# Antibody Fv mutations against a short chain dehydrogenase

The target was a short chain dehydrogenase from Gammaproteobacteria.

Target sequence: MIDESTGMTPGVRYEIENRERVEPFAGFFLDGKYYLTPELQTAIGWLEGNRFIYDELDPEGEPVFQDRVAGTIKDLKLTLSDGMTLDIQPIAGT

Starting Fv, numbered sequentially along each chain: VH: QVQLQQSGAELVKPGASVKLSCKASGYTFTNYYSYWVKQRPGQGLEWIGEIYNKNGKTNFNEKFKSKATLTVDKSSSTAYMQLSSLTSEDSAVYYCTRTFGPIYWGQGTLVTVSA VL: DIQMTQSPASLSVSVGETVTITCRASENIDDKLAWYQQKQGKSPQLLVYAADTLDDGVPSRFSGSGSGTQYSLKINSLQSEDFGSYYCQHTGNDHRTFGGGTKLEIK

In silico complex, binder last:
Amino acid sequence: MIDESTGMTPGVRYEIENRERVEPFAGFFLDGKYYLTPELQTAIGWLEGNRFIYDELDPEGEPVFQDRVAGTIKDLKLTLSDGMTLDIQPIAGT
Amino acid sequence: QVQLQQSGAELVKPGASVKLSCKASGYTFTNYYSYWVKQRPGQGLEWIGEIYNKNGKTNFNEKFKSKATLTVDKSSSTAYMQLSSLTSEDSAVYYCTRTFGPIYWGQGTLVTVSA
Amino acid sequence: DIQMTQSPASLSVSVGETVTITCRASENIDDKLAWYQQKQGKSPQLLVYAADTLDDGVPSRFSGSGSGTQYSLKINSLQSEDFGSYYCQHTGNDHRTFGGGTKLEIK
């Protein structure tokens, strides 16, 4: 169930804008989960309400910290815990 | 586990330069920003500027733009700040941080500028 | 640059009391405001971001509020571990500005 305050619609894929500054978030949201690749193999994040929870990875690709709150999403804006605000938009034609 | 280890205290003369380091471990260094904060004894915090660890792009507080130079060494996962033309106003503790998500702070480096 | 005016500069209170610290921005900052706690000899620790969102693991006795140019941090039922200095920060994407700080002392 996707919290309405996020501005996200079920069945629609969403990406974070401003790609040159957001390479760690080069994946997408779908149905309250976050994926790094379009193959939908393993989600590495999810939403609890409007809270974005994300598995932080070490250089070897292993989780360093599970259930880490990265920030919150409201009206298609992700605000990270360091205060940076990133725009979220639907991915066309998916 | 995420760690930011800063270099040791510095005692320097006015007019000199100093280069502070911040060694990161436990995360993919190039996925994050490093930013630096100044705190003079008994005073508040000042944001100095930031650097994107992947490509070296910087943003500065205008007050520090001519004072501080930020660089990174990706092979050692280390961020650096050089302070130039030191005066007594530069005597402070300097913190590095990892940002662009959950924030972590280094332990701080004391810089004392003394004639 | 945006100026952040924080008040009071210091405050003496007893354990169990409720404390409110305020921060005023020189222009609308659209809820891009954080609160930090700094204990003596330690690095700052994030409490609140986006004006009212508690960072993970922060006790619920802390709360942030406000909008536009006027923001507050409230500490209900103060505990002995809560004394130290508190800073607000404007958290713009390109620039960050700290308030002057509030030293919270136990009476």

All structures and binding effects were computed, not measured.

## Heavy G101I and heavy P102A

In CDR-H3, heavy G101 hydrogen-bonded through its backbone to target S81, and heavy P102 lay against target R68 and A70. With G101I and P102A, the target was predicted to be held about as tightly, so the starting design remained the baseline. Heavy I101 reached target F25, Y54 and A70, and heavy A102 took over the bond to S81, while heavy F100 lost target R21. Gains and losses may have cancelled.

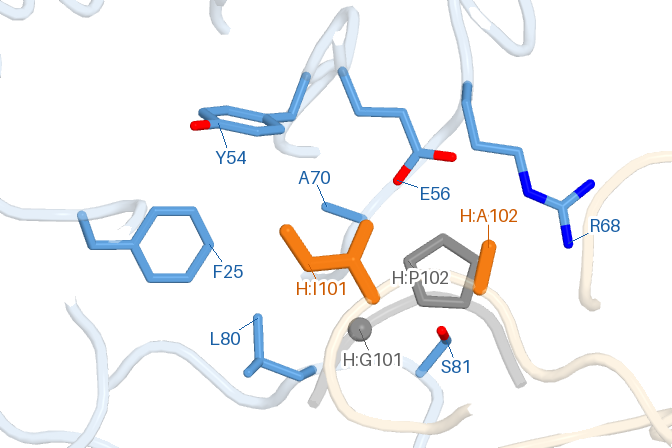
Heavy G101I and P102A near target F25, Y54, R68, A70 and S81, with old side chains gray, new ones orange and target residues blue. The close-ups each come from a single predicted structure, whose polar contacts are dashed; the description keeps to bonds found in a majority of the models.

## Heavy Y104T and light R96N

Heavy Y104 rested on target R68 and hydrogen-bonded to it, while light R96 bonded to the backbone of target D82. The variant bearing Y104T and R96N underperformed the baseline in the predictions. No reliable pose emerged, but the shorter side chains may have fallen short of those partners.

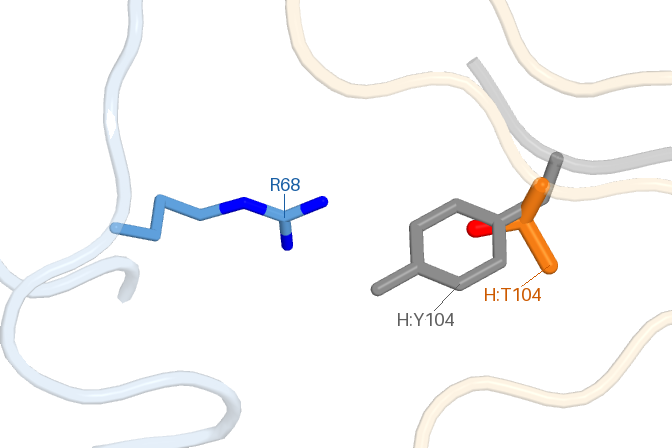
Heavy Y104T beside target R68.

## Heavy N31D and light Y49Q

Heavy N31 touched target P24, and the framework residue light Y49 covered target G71, T79, L80 and S81. When N31D and Y49Q were introduced, the modelled complex was weaker. Its geometry was uncertain, though losing the broad aromatic face was a plausible cost.

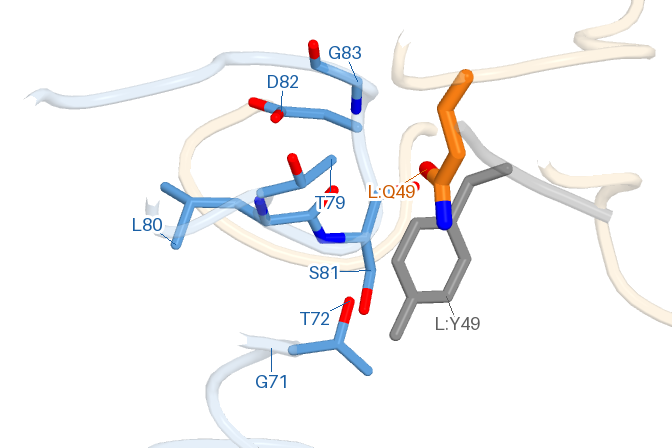
Light Y49Q near target G71, T79, L80 and S81.

## Heavy N31F and heavy G101I

Heavy N31 sat against target P24, and the heavy G101 backbone bonded to target S81. With N31F and G101I, the predicted hold on the target was far weaker, and no dependable pose was found. Since G101I had been tolerated alongside heavy P102A, either the bulky phenylalanine or isoleucine next to a rigid proline may have fitted poorly.

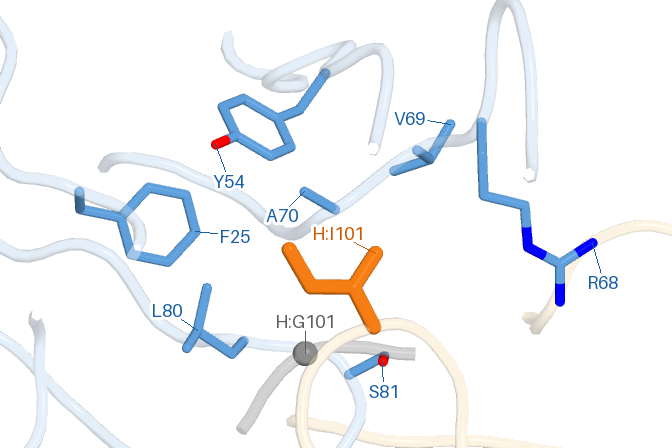
Heavy G101I among target F25, Y54, A70 and S81.

## Heavy I103R and light D56H

Heavy I103 grazed target S81 and D82, while light D56 formed a salt bridge with target R51 and touched V69. The variant carrying I103R and D56H was computed to bind less well than the baseline. It could not be placed with confidence, but removing the charge facing R51 possibly contributed.

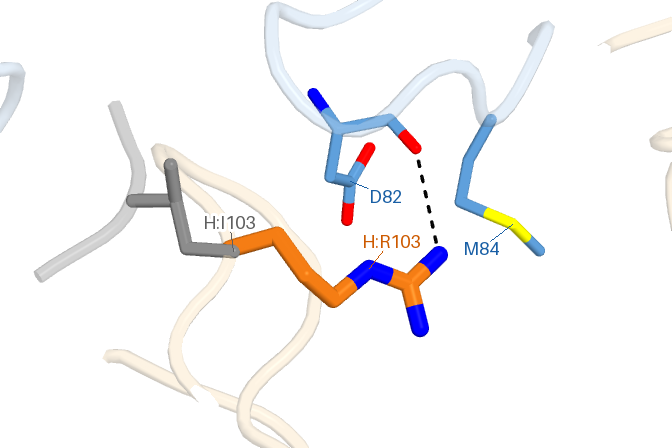
Heavy I103R near target D82 and M84.

## Light D56N and light R96S

Light D56 paired with target R51, and light R96 bonded to the target D82 backbone. Introducing D56N and R96S weakened the predicted complex. The pose was unresolved, although each mutation removed a charge that probably complemented the nearby target surface.

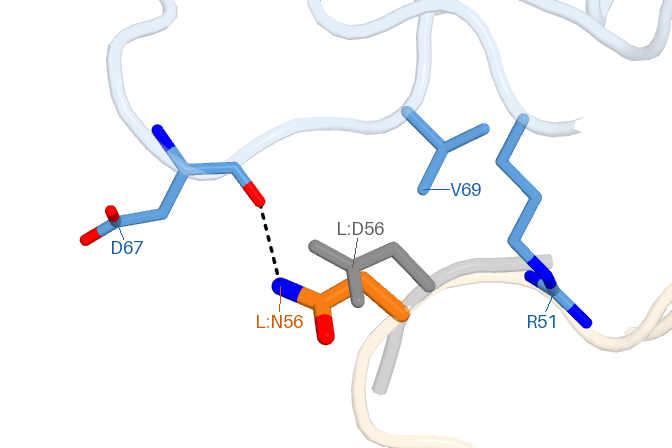
Light D56N near target R51, D67 and V69.

## Heavy E50Q and light R96M

Heavy E50 formed a salt bridge with target R21, and light R96 donated a hydrogen bond to the target D82 backbone. With E50Q and R96M, the target was expected to be held more weakly. Neither new residue kept a stable target contact, suggesting that similar length could not replace the charged groups.

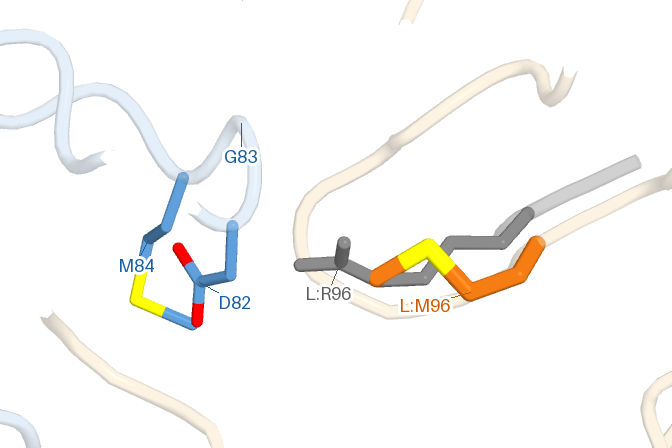
Light R96M near target D82, G83 and M84.

## Heavy N55D and heavy F100L

Heavy N55 in CDR-H2 had no lasting target contact, whereas heavy F100 nestled among target R21, V22, P24, F25, L80 and M84. The variant bearing N55D and F100L outperformed the baseline in the predictions, and both mutations were carried forward.

Heavy L100 kept all those neighbours except R21, along with a backbone bond to target D82. Heavy D55 brushed target R21, and heavy Y32 gained contact with target P24. Leucine may have suited the hydrophobic patch better, or aspartate may have attracted the arginine; the effects were not separated.

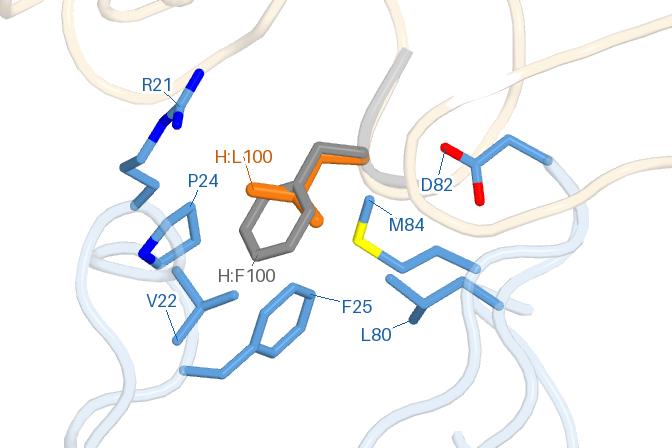
Heavy F100L among target V22, P24, F25, L80 and M84.

## Heavy K54G and heavy K57D

In CDR-H2, heavy K54 formed a salt bridge with target E23, while heavy K57 only skimmed target R21. When K54G and K57D were introduced, the modelled complex was tighter, and this variant became the baseline.

Heavy D57 lay against target R21 in a salt bridge. Heavy G54 made no persistent contact, and heavy P102 lost target R68. Swapping a positive charge for a negative one beside R21 probably outweighed those losses, though glycine may also have helped the loop adjust.

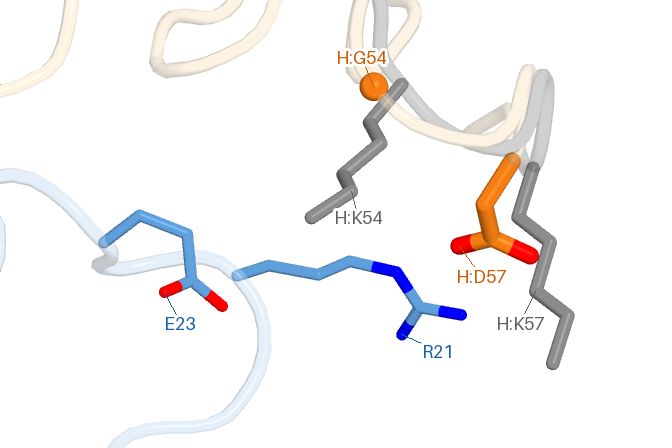
Heavy K57D and K54G near target R21 and E23.

## Heavy Y32L and heavy Y52L

In the new baseline, heavy Y32 contacted target P24 and E56, and heavy Y52 leaned on target R21. With Y32L and Y52L, the target was predicted to be held far more weakly. No trustworthy pose resulted, but leucine may have been a poor substitute for flat rings against proline and arginine.

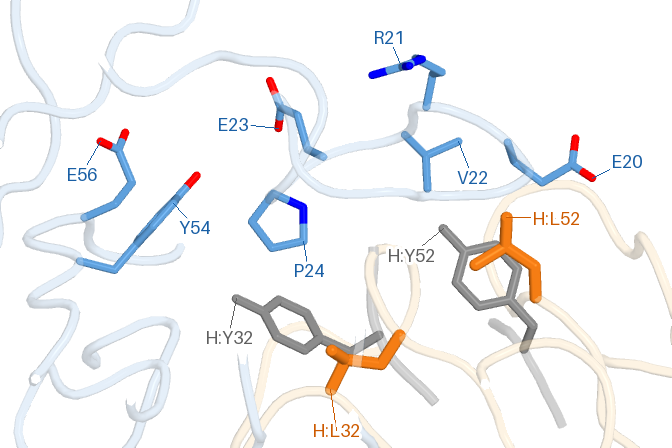
Heavy Y52L and Y32L near target R21, P24 and E56.

## Heavy G101E and heavy I103T

The heavy G101 backbone bonded to target S81 and D82, and heavy I103 now rested on D82. The variant with G101E and I103T fell far below the baseline in predicted binding. Its placement was uncertain; glutamate may have crowded the loop or been repelled by D82.

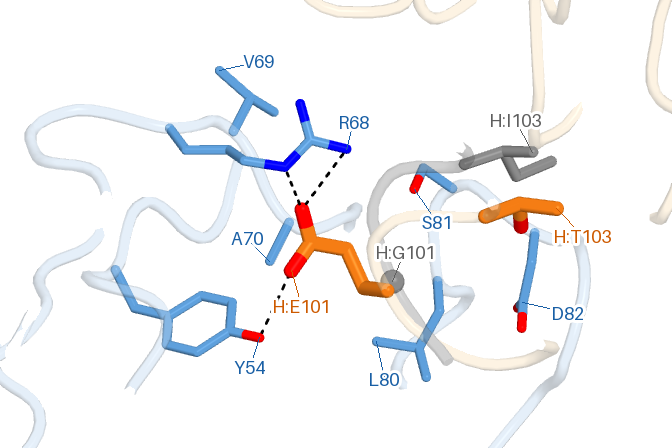
Heavy G101E and I103T near target A70, S81 and D82.

## Heavy Y52S and heavy D55N

Heavy Y52 and D55 both pressed against target R21, the aspartate now forming a salt bridge. Once Y52S and D55N were introduced, the computed complex was far weaker.

Heavy S52 lost steady contact, and heavy N55 merely grazed target E20. Target R21 left heavy D57 for heavy E50 and light N93 and D94, while heavy L100 lost target F25. The replacement contacts apparently could not make up for the tyrosine and aspartates around R21.

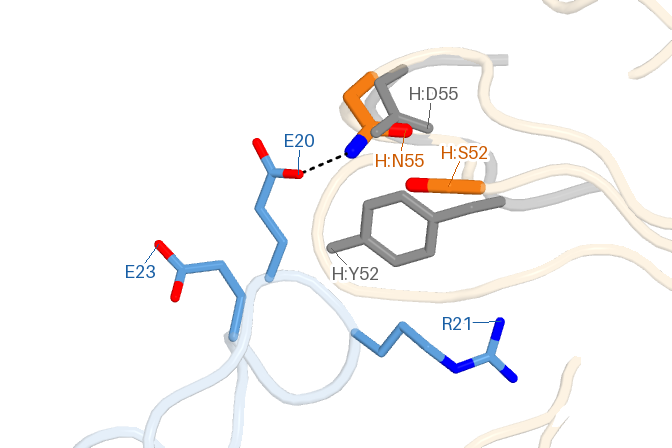
Heavy D55N and Y52S near target E20, R21 and E23.

## Heavy Y52L and heavy D55E

The same partners of target R21, heavy Y52 and D55, were changed with the charge preserved. With Y52L and D55E, the expected hold on the target was much weaker. Heavy L52 scarcely reached R21, heavy E55 sat near target E23, and light D56 lost target V69. The missing ring and repulsion between the longer acid and E23 were both plausible causes.

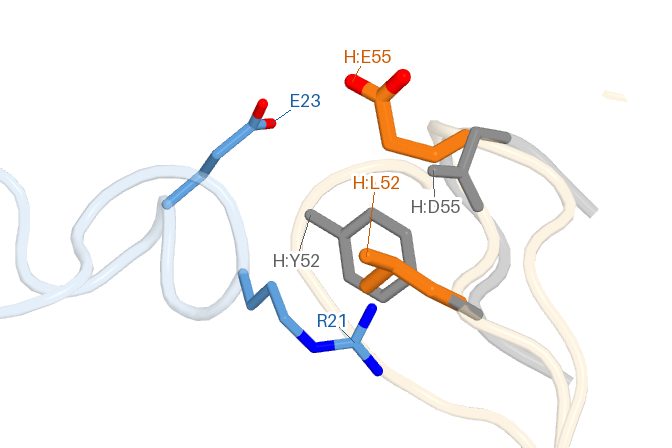
Heavy Y52L and D55E beside target R21 and E23.

## Heavy Y27L and heavy T28R

In CDR-H1, heavy Y27 lightly touched target E56 through P59, and heavy T28 hydrogen-bonded to the backbone of target L57 and D58. The variant bearing Y27L and T28R was predicted to underperform the baseline. Heavy L27 had no stable contact, heavy R28 lay on target P59, and heavy P102 regained target R68. This packing probably did not repay the lost hydrogen bonds.

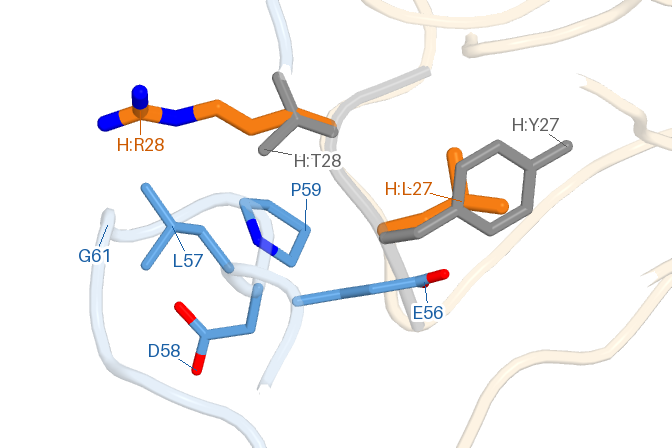
Heavy T28R and Y27L near target E56, L57, D58 and P59.

## Heavy L100D and heavy G101S

Heavy L100 occupied the target's hydrophobic patch, and heavy G101 bonded to target S81 and D82. When L100D and G101S were introduced, the modelled complex was far weaker.

Within the patch, heavy D100 kept only target L80, and its charge sat close to target D82. Heavy S101 hydrogen-bonded to target A70 and S81, but lost hydrophobic packing and charge repulsion likely dominated.

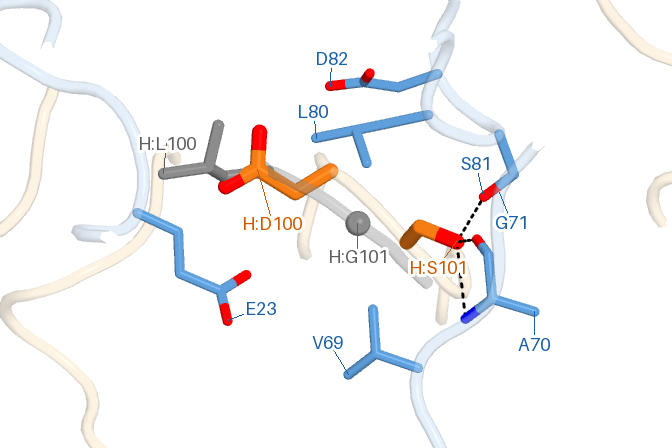
Heavy L100D and G101S near target A70, L80, S81 and D82.

## The final design and what the target favors

The best design carried heavy K54G, N55D, K57D and F100L. It was predicted to bind far better than the start, with a confidently modelled interface.

Final sequence: VH: QVQLQQSGAELVKPGASVKLSCKASGYTFTNYYSYWVKQRPGQGLEWIGEIYNGDGDTNFNEKFKSKATLTVDKSSSTAYMQLSSLTSEDSAVYYCTRTLGPIYWGQGTLVTVSA VL: DIQMTQSPASLSVSVGETVTITCRASENIDDKLAWYQQKQGKSPQLLVYAADTLDDGVPSRFSGSGSGTQYSLKINSLQSEDFGSYYCQHTGNDHRTFGGGTKLEIK

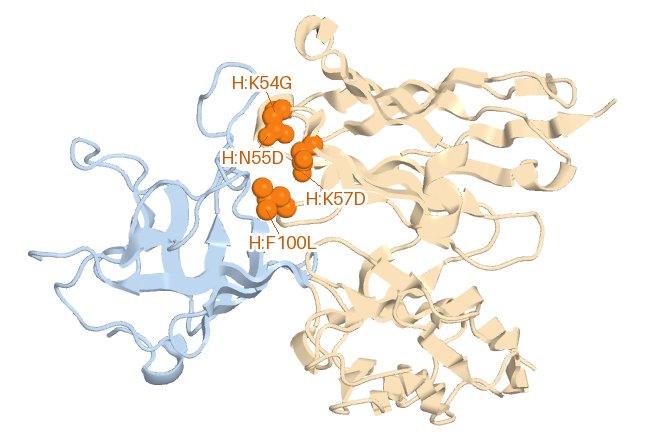
The final complex, with the target pale blue, the binder pale orange and side chains differing from the start as orange spheres.

Because mutations came in pairs, preferences at single positions remained inferences. The predictions favored a hydrophobic side chain such as leucine at heavy 100, against target V22, P24, F25, L80 and M84. Around target R21, they favored tyrosine at heavy 52 and aspartates at heavy 55 and 57. They also supported keeping the rings of heavy Y32, heavy Y104 and light Y49, the hydrogen bonding of heavy T28, and the charges of light D56 and R96 opposite target R51 and D82.

They disfavored an acid at heavy 100, a non-aromatic residue at heavy 52, and a neutral or longer side chain at heavy 55. Glycine was the safest choice at heavy 101, where the only tolerated replacement was isoleucine together with heavy P102A.